Mutational analysis of an antibody Fv designed against BolA

The target is the cell division protein BolA from Gammaproteobacteria.

Target sequence: MESDKIKEMLASALGDCDIEVDITGNKLVLRLVSDIFEGLSQVKRQKKVYAILNDMVTSGEVHAVTMYTSTPREIGR

Starting Fv, with the heavy chain (HC) and light chain (LC) each numbered sequentially: VH: QVQLVQSGSELKKPGASVKVSCKASGYTFTNHDINWVRQAPGQGLEWMGWINTRYATPTYAQGFTGRFVFSLDTSVSTAYLQISSLKAEDTAVYYCARQAGYDPERGIFIDGLDVWGQGTTVTVSS VL: DIQMTQSPSTLSASVGDRVTITCRASQSVDDDLAWYQQKPGKAPKLLIYKASSLQSGVPSRFSGSGSGTEFTLTISSLQPDDFATYYCQQDETPPYTFGQGTKLEIK

Computed backbone of the complex, before any changes:
């Protein structure tokens, strides 16, 4: 499990998105900033990201995922 | 154990204000939106809206865009509902409820309003 | 807004009966449908989420089915603890509207 691979998957699927990936073993922490989250509840944002990672979770490459999903406005940009 | 504990019942006169608190414990407060639900006496459940607990961004149902304000104090894991210019028609039980989400320990999404406060009765009477 | 219509409004049944409560949406909500149980003076309790997924700690006699605009909650063998009011809620599109409720009474 490599951060560059995960970053490429997310960038390919989400488009214009700032992506930070932090990996410890099979645990994954994601920090995502994009306008695509505008108007979405936290759970809806998480579902959108999880759908991209679903194959990795199904295969057992990723066991636990923590997600911080924001718009640029929400973090003062 | 995950729980939401609300402030006690309120008896108010028309024109006053009330602020209902909803204190969360047993989970990371900022990971789950808090919804507010109203139930007038003898009536069904009415969704009022939610607040994004990470960024304090409220969303209101159409009938609740005026006198109703959702807010947070994340330092004490607490959500608030404030109602100003109280009217007799505001007499109801007000619930806070946590939106379920991704469970990293079980690796699944749980949905719906999975944890509810006990309710706060607001009575508006002259 | 998506209107959620429950039927029946009141249902009388006996312990041991199989009961079915229906929820209809005015437009498709896919499977974004939850069911709640509420007893007098108590907060609602989540029973079913995502139309058919049983919430943890809920007895297996409760089941949900449906998608799109038509949904059912079924109790396979009614117990004394099941006499309550039941609400559906769509959570596909805000506002996340509730049905009007179905009161399940002892016959």
């Amino acid at each position: 499990m490599e951060s560059d691979k995960i970053k490429e998957m997310l960038a390919s699927a989400l488009g214009d998105c700032d992506i930070e990936v932090d990996i410890t073993g099979n645990k994954l922490v994601l920090r995502l900033v994009s306008d695509i989250f505008e108007g979405l509840s936290q759970v809806k944002r998480q579902k959108k990201v999880y759908a991209i990672l679903n194959d990795m979770v199904t295969s057992g490459e990723v066991h636990a995922v923590t997600m911080y999903t924001s718009t640029p406005r929400e973090i003062g940009r | 154990q995950v729980q939401l504990v609300q402030s006690g019942s309120e008896l108010k006169k028309p024109g006053a204000s009330v602020k209902v608190s909803c204190k969360a414990s047993g989970y990371t407060f900022t990971n789950h939106d808090i919804n507010w639900v109203r139930q007038a006496p003898g009536q069904g459940l009415e969704w009022m809206g939610w607040i994004n607990t990470r960024y304090a961004t409220p969303t209101y149902a159409q009938g609740f865009t005026g006198r109703f304000v959702f807010s947070l104090d994340t330092s004490v894991s607490t959500a608030y509902l404030q109602i100003s210019s109280l009217k007799a028609e505001d007499t109801a039980v007000y619930y806070c409820a946590r939106q379920a989400g991704y469970d990293p320990e079980r690796g699944i999404f749980i949905d719906g309003l999975d944890v509810w406060g006990q309710g706060t009765t607001v009575t508006v009477s002259s | 807004d998506i209107q959620m219509t429950q039927s029946p409004s009141t249902l009388s049944a006996s312990v041991g009966d199989r009961v079915t409560i229906t929820c209809r949406a005015s437009q498709s909500v896919d499977d974004d449908l939850a069911w709640y149980q509420q007893k007098p003076g108590k907060a609602p309790k989540l029973l079913i989420y995502k139309a058919s997924s049983l919430q943890s700690g809920v007895p297996s006699r409760f089941s949900g089915s449906g998608s799109g605009t038509e949904f059912t909650l079924t109790i396979s063998s009614l117990q004394p603890d099941d006499f309550a009011t039941y609400y559906c809620q769509q959570d596909e599109t805000p506002p996340y509207t509730f049905g009007q409720g179905t009161k399940l009474e002892i016959k």

All structures and all effects on binding described here are computational predictions, and none has been measured.

For HC D33E + HC Y55L, predicted affinity declines from that of the parent sequence, initially the starting Fv. HC Asp33 in CDR-H1 hydrogen bonds to both the backbone and side chain of target Gln42. The longer Glu keeps the backbone bond but loses the other, and HC Thr30 and Thr53 also lose their bonds to Gln42. In CDR-H2, HC Tyr55 lies against target Ser70 and Glu74, whereas Leu reaches only Glu74. A new bond from HC Arg54 to the target Thr69 backbone apparently does not offset these losses, and the parent is retained.

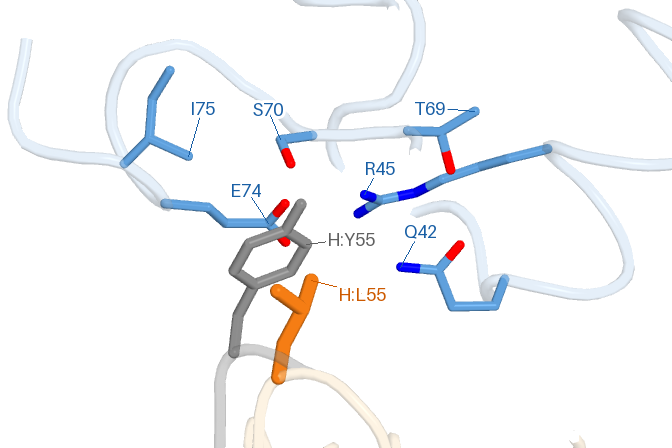
HC Y55L near target Gln42, Arg45, Thr69, Ser70, Glu74 and Ile75, with the old side chain in gray, the new one in orange and target residues in blue. In every panel, a dashed line is a polar contact in that particular model; only those that persist from model to model count as bonds in the text.

Taken as a pair, HC A56G + LC Y96H appears to favor predicted binding. Position 56 in CDR-H2 has no persistent target contact as either Ala or Gly. LC Tyr96 in CDR-L3 only grazes target Ser41 and Lys44, and the smaller His makes no lasting contact. Direct contacts therefore do not explain the gain, although Gly may allow CDR-H2 a more favorable backbone conformation. Both mutations enter the parent sequence.

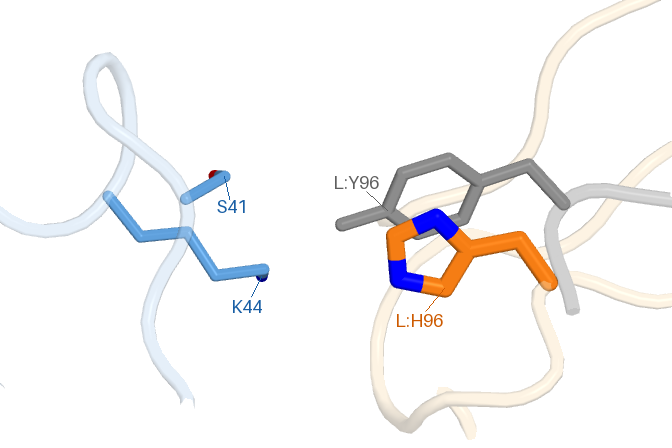
LC Y96H with target Ser41 and Lys44.

Once HC T30P + HC N52T is introduced, the modelled interaction with the target is undermined. HC residue 30 bonds to target Gln42 through its backbone, and Pro preserves that bond. HC Asn52 in CDR-H2 both rests against Gln42 and hydrogen bonds to it in the current parent, but the shorter, branched Thr keeps only the packing. The missing bond is a plausible cause, though strain from Pro cannot be excluded. Neither mutation is kept.

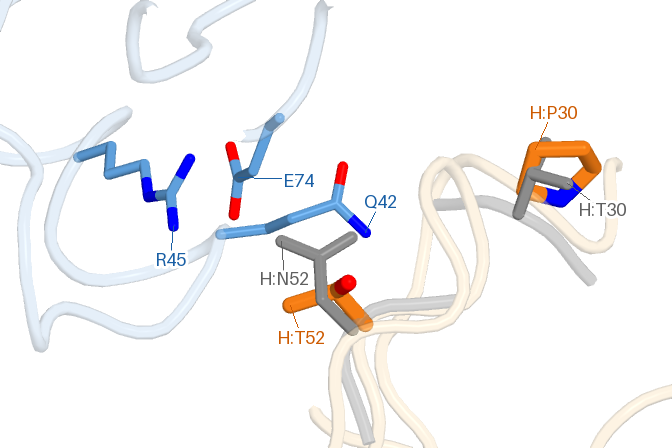
HC N52T and HC T30P with target Gln42, Arg45 and Glu74.

For HC T30S + HC D33T, predicted affinity falls far below that of the parent. HC Ser30 retains the backbone bond to target Gln42. HC Thr33 still hydrogen bonds to Gln42 but no longer packs against it, and HC Asn52 loses its bond to the same residue. New packing of HC Trp50 on target Leu40 and HC Thr57 on target Glu74 does not rescue the variant. The site may need the particular shape and charge of Asp, beyond an ability to form hydrogen bonds. The parent is unchanged.

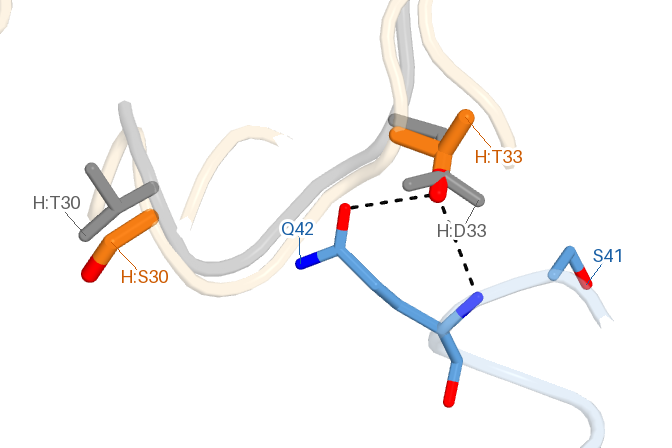
HC D33T and HC T30S with target Ser41 and Gln42.

In combination, HC D33H + HC A100F appears to strongly disfavor predicted binding. The complex cannot be modelled reliably, so no new contacts can be assigned. His replaces the compact carboxylate that engages target Gln42, while Phe puts a large ring in CDR-H3 where HC Ala100 just brushes target Val43. Either could crowd the start of the target helix. The variant is discarded.

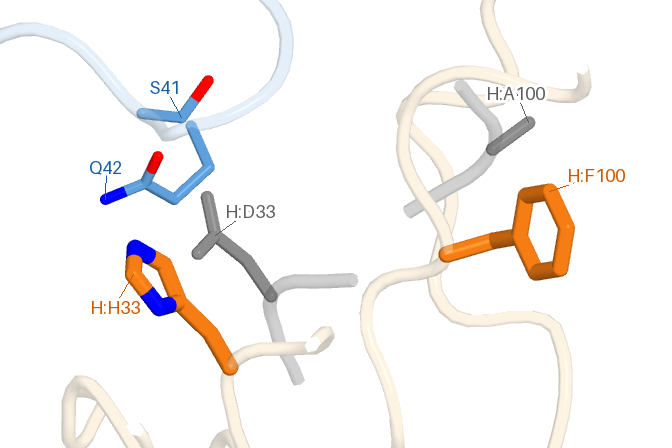
HC D33H and HC A100F with target Ser41 and Gln42.

With HC W50A + HC F109H in place, the predicted interaction is greatly weakened. Truncating HC Trp50 in CDR-H2 removes its packing against target Ser41. HC Phe109 in CDR-H3 covers target Val43, Gln46, Lys47 and Tyr50 along one face of a helix, and the smaller, more polar His loses Val43. Both mutations reduce nonpolar contact, which probably accounts for the decline, and neither is retained.

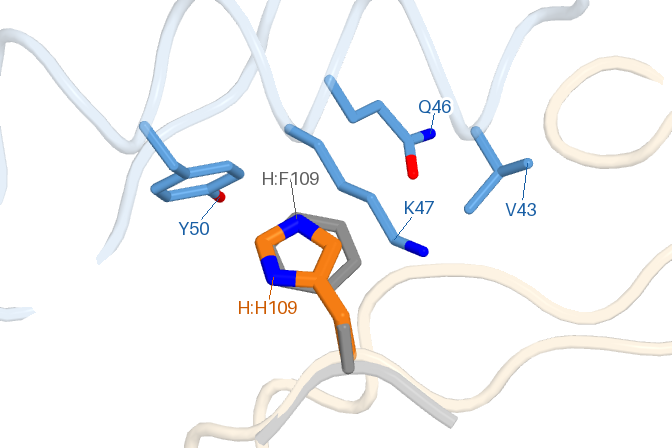
HC F109H with target Val43, Gln46, Lys47 and Tyr50.

For HC T53S + HC T57S, predicted affinity improves over that of the parent. Each mutation removes a methyl group from CDR-H2 while keeping a hydroxyl. HC Ser53 preserves the hydrogen bond to target Gln42, and HC Ser57 preserves the bond to target Glu74 while also packing against it. The smaller side chains may let the loop settle closer without sacrificing polar contacts. Both are carried forward.

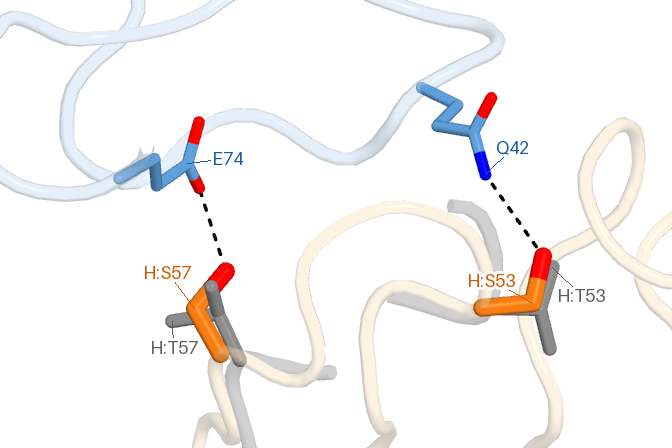
HC T57S and HC T53S with target Gln42 and Glu74.

Taken together, HC Q99S + HC F109L appears to markedly disfavor predicted binding. HC Gln99 in CDR-H3 packs against target Val43, which the short Ser hardly reaches. HC Leu109 keeps Val43 and Lys47 but loses Gln46 and Tyr50 on the target, suggesting that it cannot cover the helix as the flat Phe ring does. HC Tyr102 gains a backbone bond to target Gln46 and packing on Met67, and LC Asp32 gains a salt bridge to target Lys47, but these do not compensate. The parent is retained.

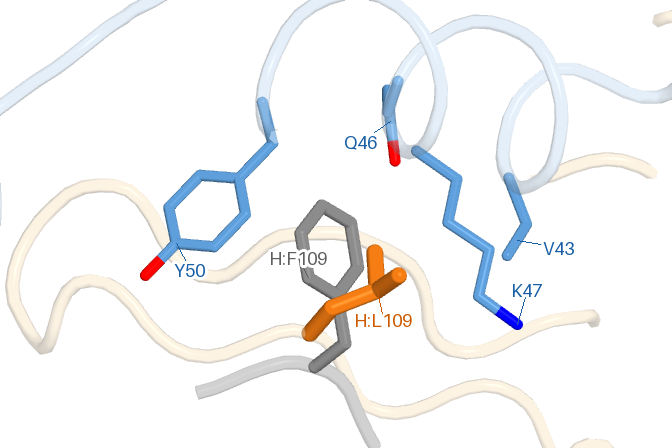
HC F109L with target Val43, Gln46, Lys47 and Tyr50.

Once HC R54K + HC F109Y is made, the modelled interaction is severely undermined. HC Arg54 lies against Tyr68 on a target strand, whereas Lys, lacking the planar guanidinium group, makes only glancing contact with Gln42, Met67 and Tyr68. HC Tyr109 keeps target Val43 and Lys47 but loses Gln46 and Tyr50. The salt bridge to target Lys47 passes from HC Asp111 to LC Asp32, and HC Tyr102 gains contacts with target Gln46 and Val65. Poorer packing at either mutated site could be responsible, and the variant is dropped.

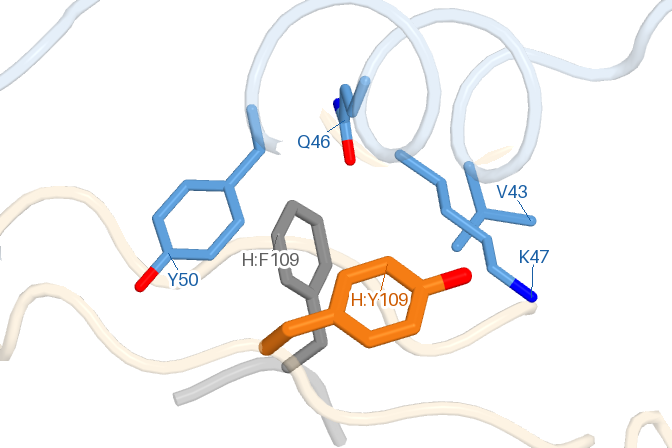
HC F109Y with target Val43, Gln46, Lys47 and Tyr50.

For HC G101A + LC P94F, predicted affinity is lower than that of the parent. The added methyl of HC Ala101 turns a marginal contact with target Val43 into packing, and HC Tyr102 gains a backbone bond to target Gln46. LC Pro94 skims target Gly39, while Phe has no stable contact. These changes do not account for the decline, which may instead reflect the roles of Gly and Pro in shaping CDR-H3 and CDR-L3. Neither mutation is kept.

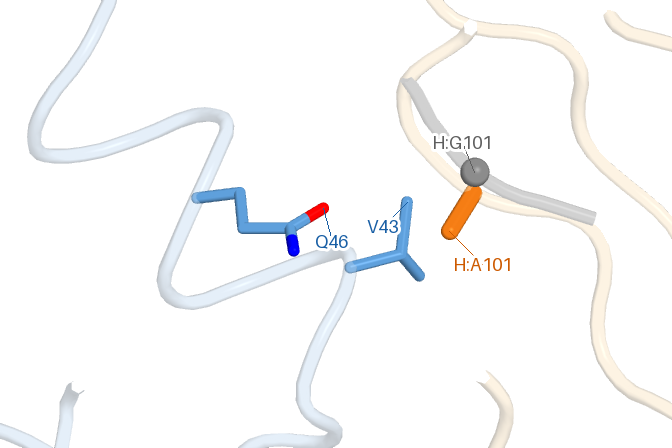
HC G101A with target Val43 and Gln46.

As a pair, HC D33Y + HC F109W appears to strongly disfavor predicted binding. No dependable binding mode emerges. Both mutations enlarge side chains already in close contact, HC Asp33 with target Gln42 and HC Phe109 with the target helix from Val43 to Tyr50. Crowding is a reasonable inference, but it cannot be assigned to one site. The parent is unchanged.

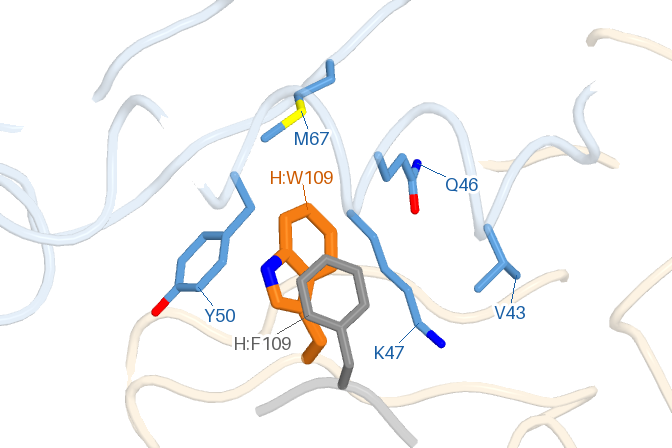
HC F109W with target Val43, Gln46, Lys47, Tyr50 and Met67.

After HC Y102F + LC K50E, the predicted interaction stays about as it is in the parent. LC Lys50 in CDR-L2 sits near the like-charged target Lys47, and Glu converts this pairing into a salt bridge. Target Lys44 gains salt bridges with HC Asp111 and LC Asp91 but loses that with LC Glu92. Meanwhile, HC Phe102 only grazes target Tyr50, against which Tyr had packed. Better charge pairing and poorer packing may cancel, or both may matter little. The variant is not adopted.

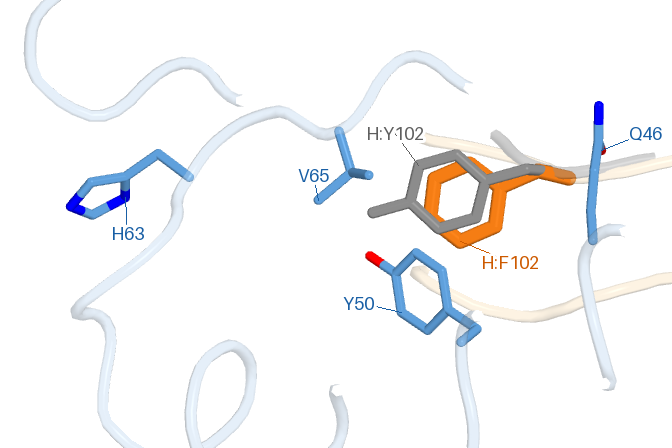
HC Y102F with target Gln46, Tyr50, His63 and Val65.

For HC Y102F + HC F109Y, predicted affinity drops steeply from that of the parent. Here HC Phe102 packs on target Tyr50 and makes a backbone bond to Gln46. HC Tyr109 keeps all the packing partners of Phe and adds hydrogen bonds to the backbone of target Gln46 and Lys47, while LC Asp32 again replaces HC Asp111 opposite Lys47. The contacts give no clear reason for so large a loss. Since Y102F is tolerated alongside LC K50E and both F109Y variants fare poorly, the hydroxyl at 109 is the likelier cause, perhaps because it is costly to bury. The parent is retained.

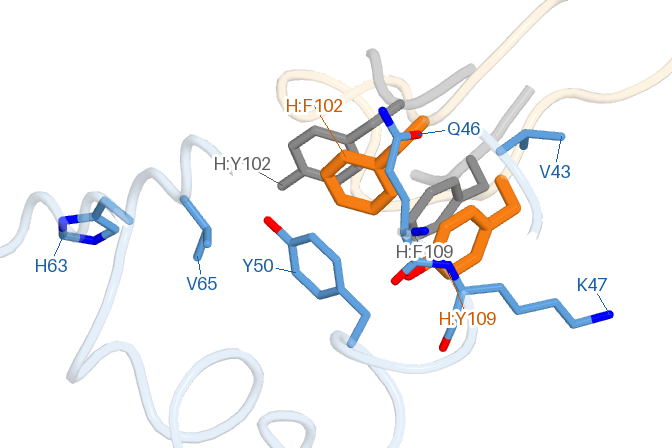
HC F109Y and HC Y102F with target Val43, Gln46, Lys47, Tyr50, His63 and Val65.

Taken jointly, HC Q99I + LC D91S appears to favor predicted binding. HC Ile99 touches target Ser41 and Val43 only lightly, where Gln packed on Val43, and LC Ser91 keeps the backbone bond that Asp made to target Lys44. The added contacts arise at HC Tyr102, which now packs on target Gln46 and Val65 and hydrogen bonds to the Val65 backbone. The pair may thus act by repositioning CDR-H3, outweighing loss of the salt bridge between HC Asp111 and target Lys47. Both mutations enter the parent sequence.

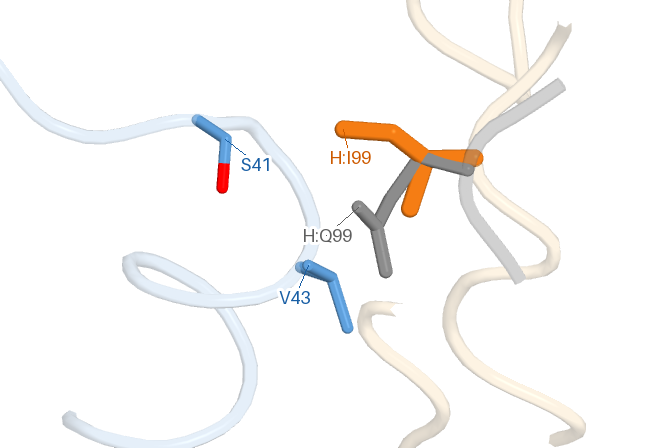
HC Q99I with target Ser41 and Val43.

Once HC R54D + HC I99L is introduced, the modelled interaction is greatly weakened. HC Leu99 packs on target Val43 more than Ile does, but the short, acidic HC Asp54 barely reaches target Gln42 and Tyr68. HC Asn52 also loses its packing on Gln42, and HC Glu105 its hydrogen bond to target His63. As with R54K, reduced contact with Tyr68 accompanies a large decline, which suggests a role for Arg54 without isolating it. The variant is discarded.

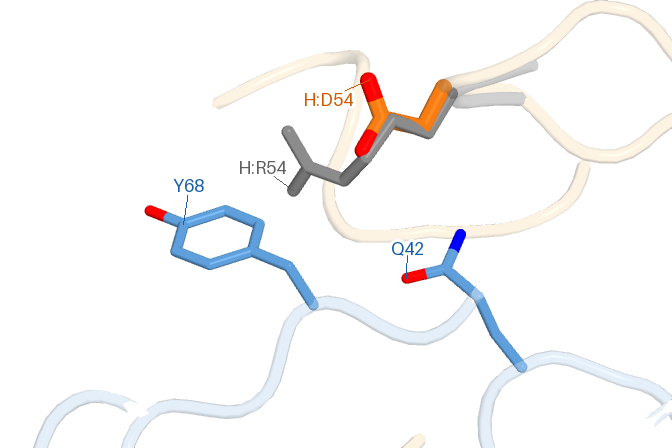
HC R54D with target Gln42 and Tyr68.

The best design combines HC T53S + A56G + T57S + Q99I with LC D91S + Y96H. It has a confidently modelled interface and is predicted to bind far better than the starting Fv.

Final sequence: VH: QVQLVQSGSELKKPGASVKVSCKASGYTFTNHDINWVRQAPGQGLEWMGWINSRYGSPTYAQGFTGRFVFSLDTSVSTAYLQISSLKAEDTAVYYCARIAGYDPERGIFIDGLDVWGQGTTVTVSS VL: DIQMTQSPSTLSASVGDRVTITCRASQSVDDDLAWYQQKPGKAPKLLIYKASSLQSGVPSRFSGSGSGTEFTLTISSLQPDDFATYYCQQSETPPHTFGQGTKLEIK

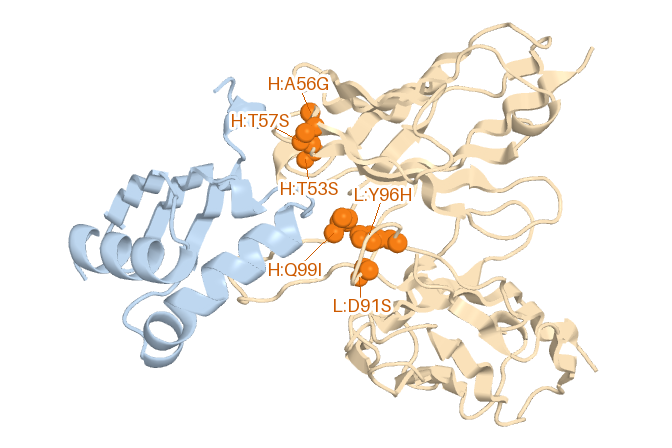
The final complex, with the target in pale blue, the Fv in pale orange and side chains that differ from the start as orange spheres.

The predictions favor a binder that surrounds target Gln42 with compact hydrogen-bonding groups, supplied by HC Asp33, Asn52, Ser53 and the Thr30 backbone. They also favor a plain aromatic ring, HC Phe109, across target Val43, Gln46, Lys47 and Tyr50, with HC Tyr102 reaching to target Val65 and Met67. Broad side chains flank these sites, with HC Trp50 against the target loop from Gly39 to Ser41, HC Arg54 on target Tyr68, and HC Tyr55 on target Ser70, Glu74 and Ile75. A small hydroxyl at HC 57 suits target Glu74. Acidic HC Asp111, LC Asp32 and LC Glu92 complement target Lys44, whereas a salt bridge to target Lys47 appears dispensable.

The predictions argue against replacing HC Asp33, Arg54 or Phe109, even conservatively, and against adding bulk beside target Gln42. Because every variant changes two positions, these single-site preferences remain inferences. The modelled gains come from modest changes, mostly to smaller side chains, that leave these central residues in place.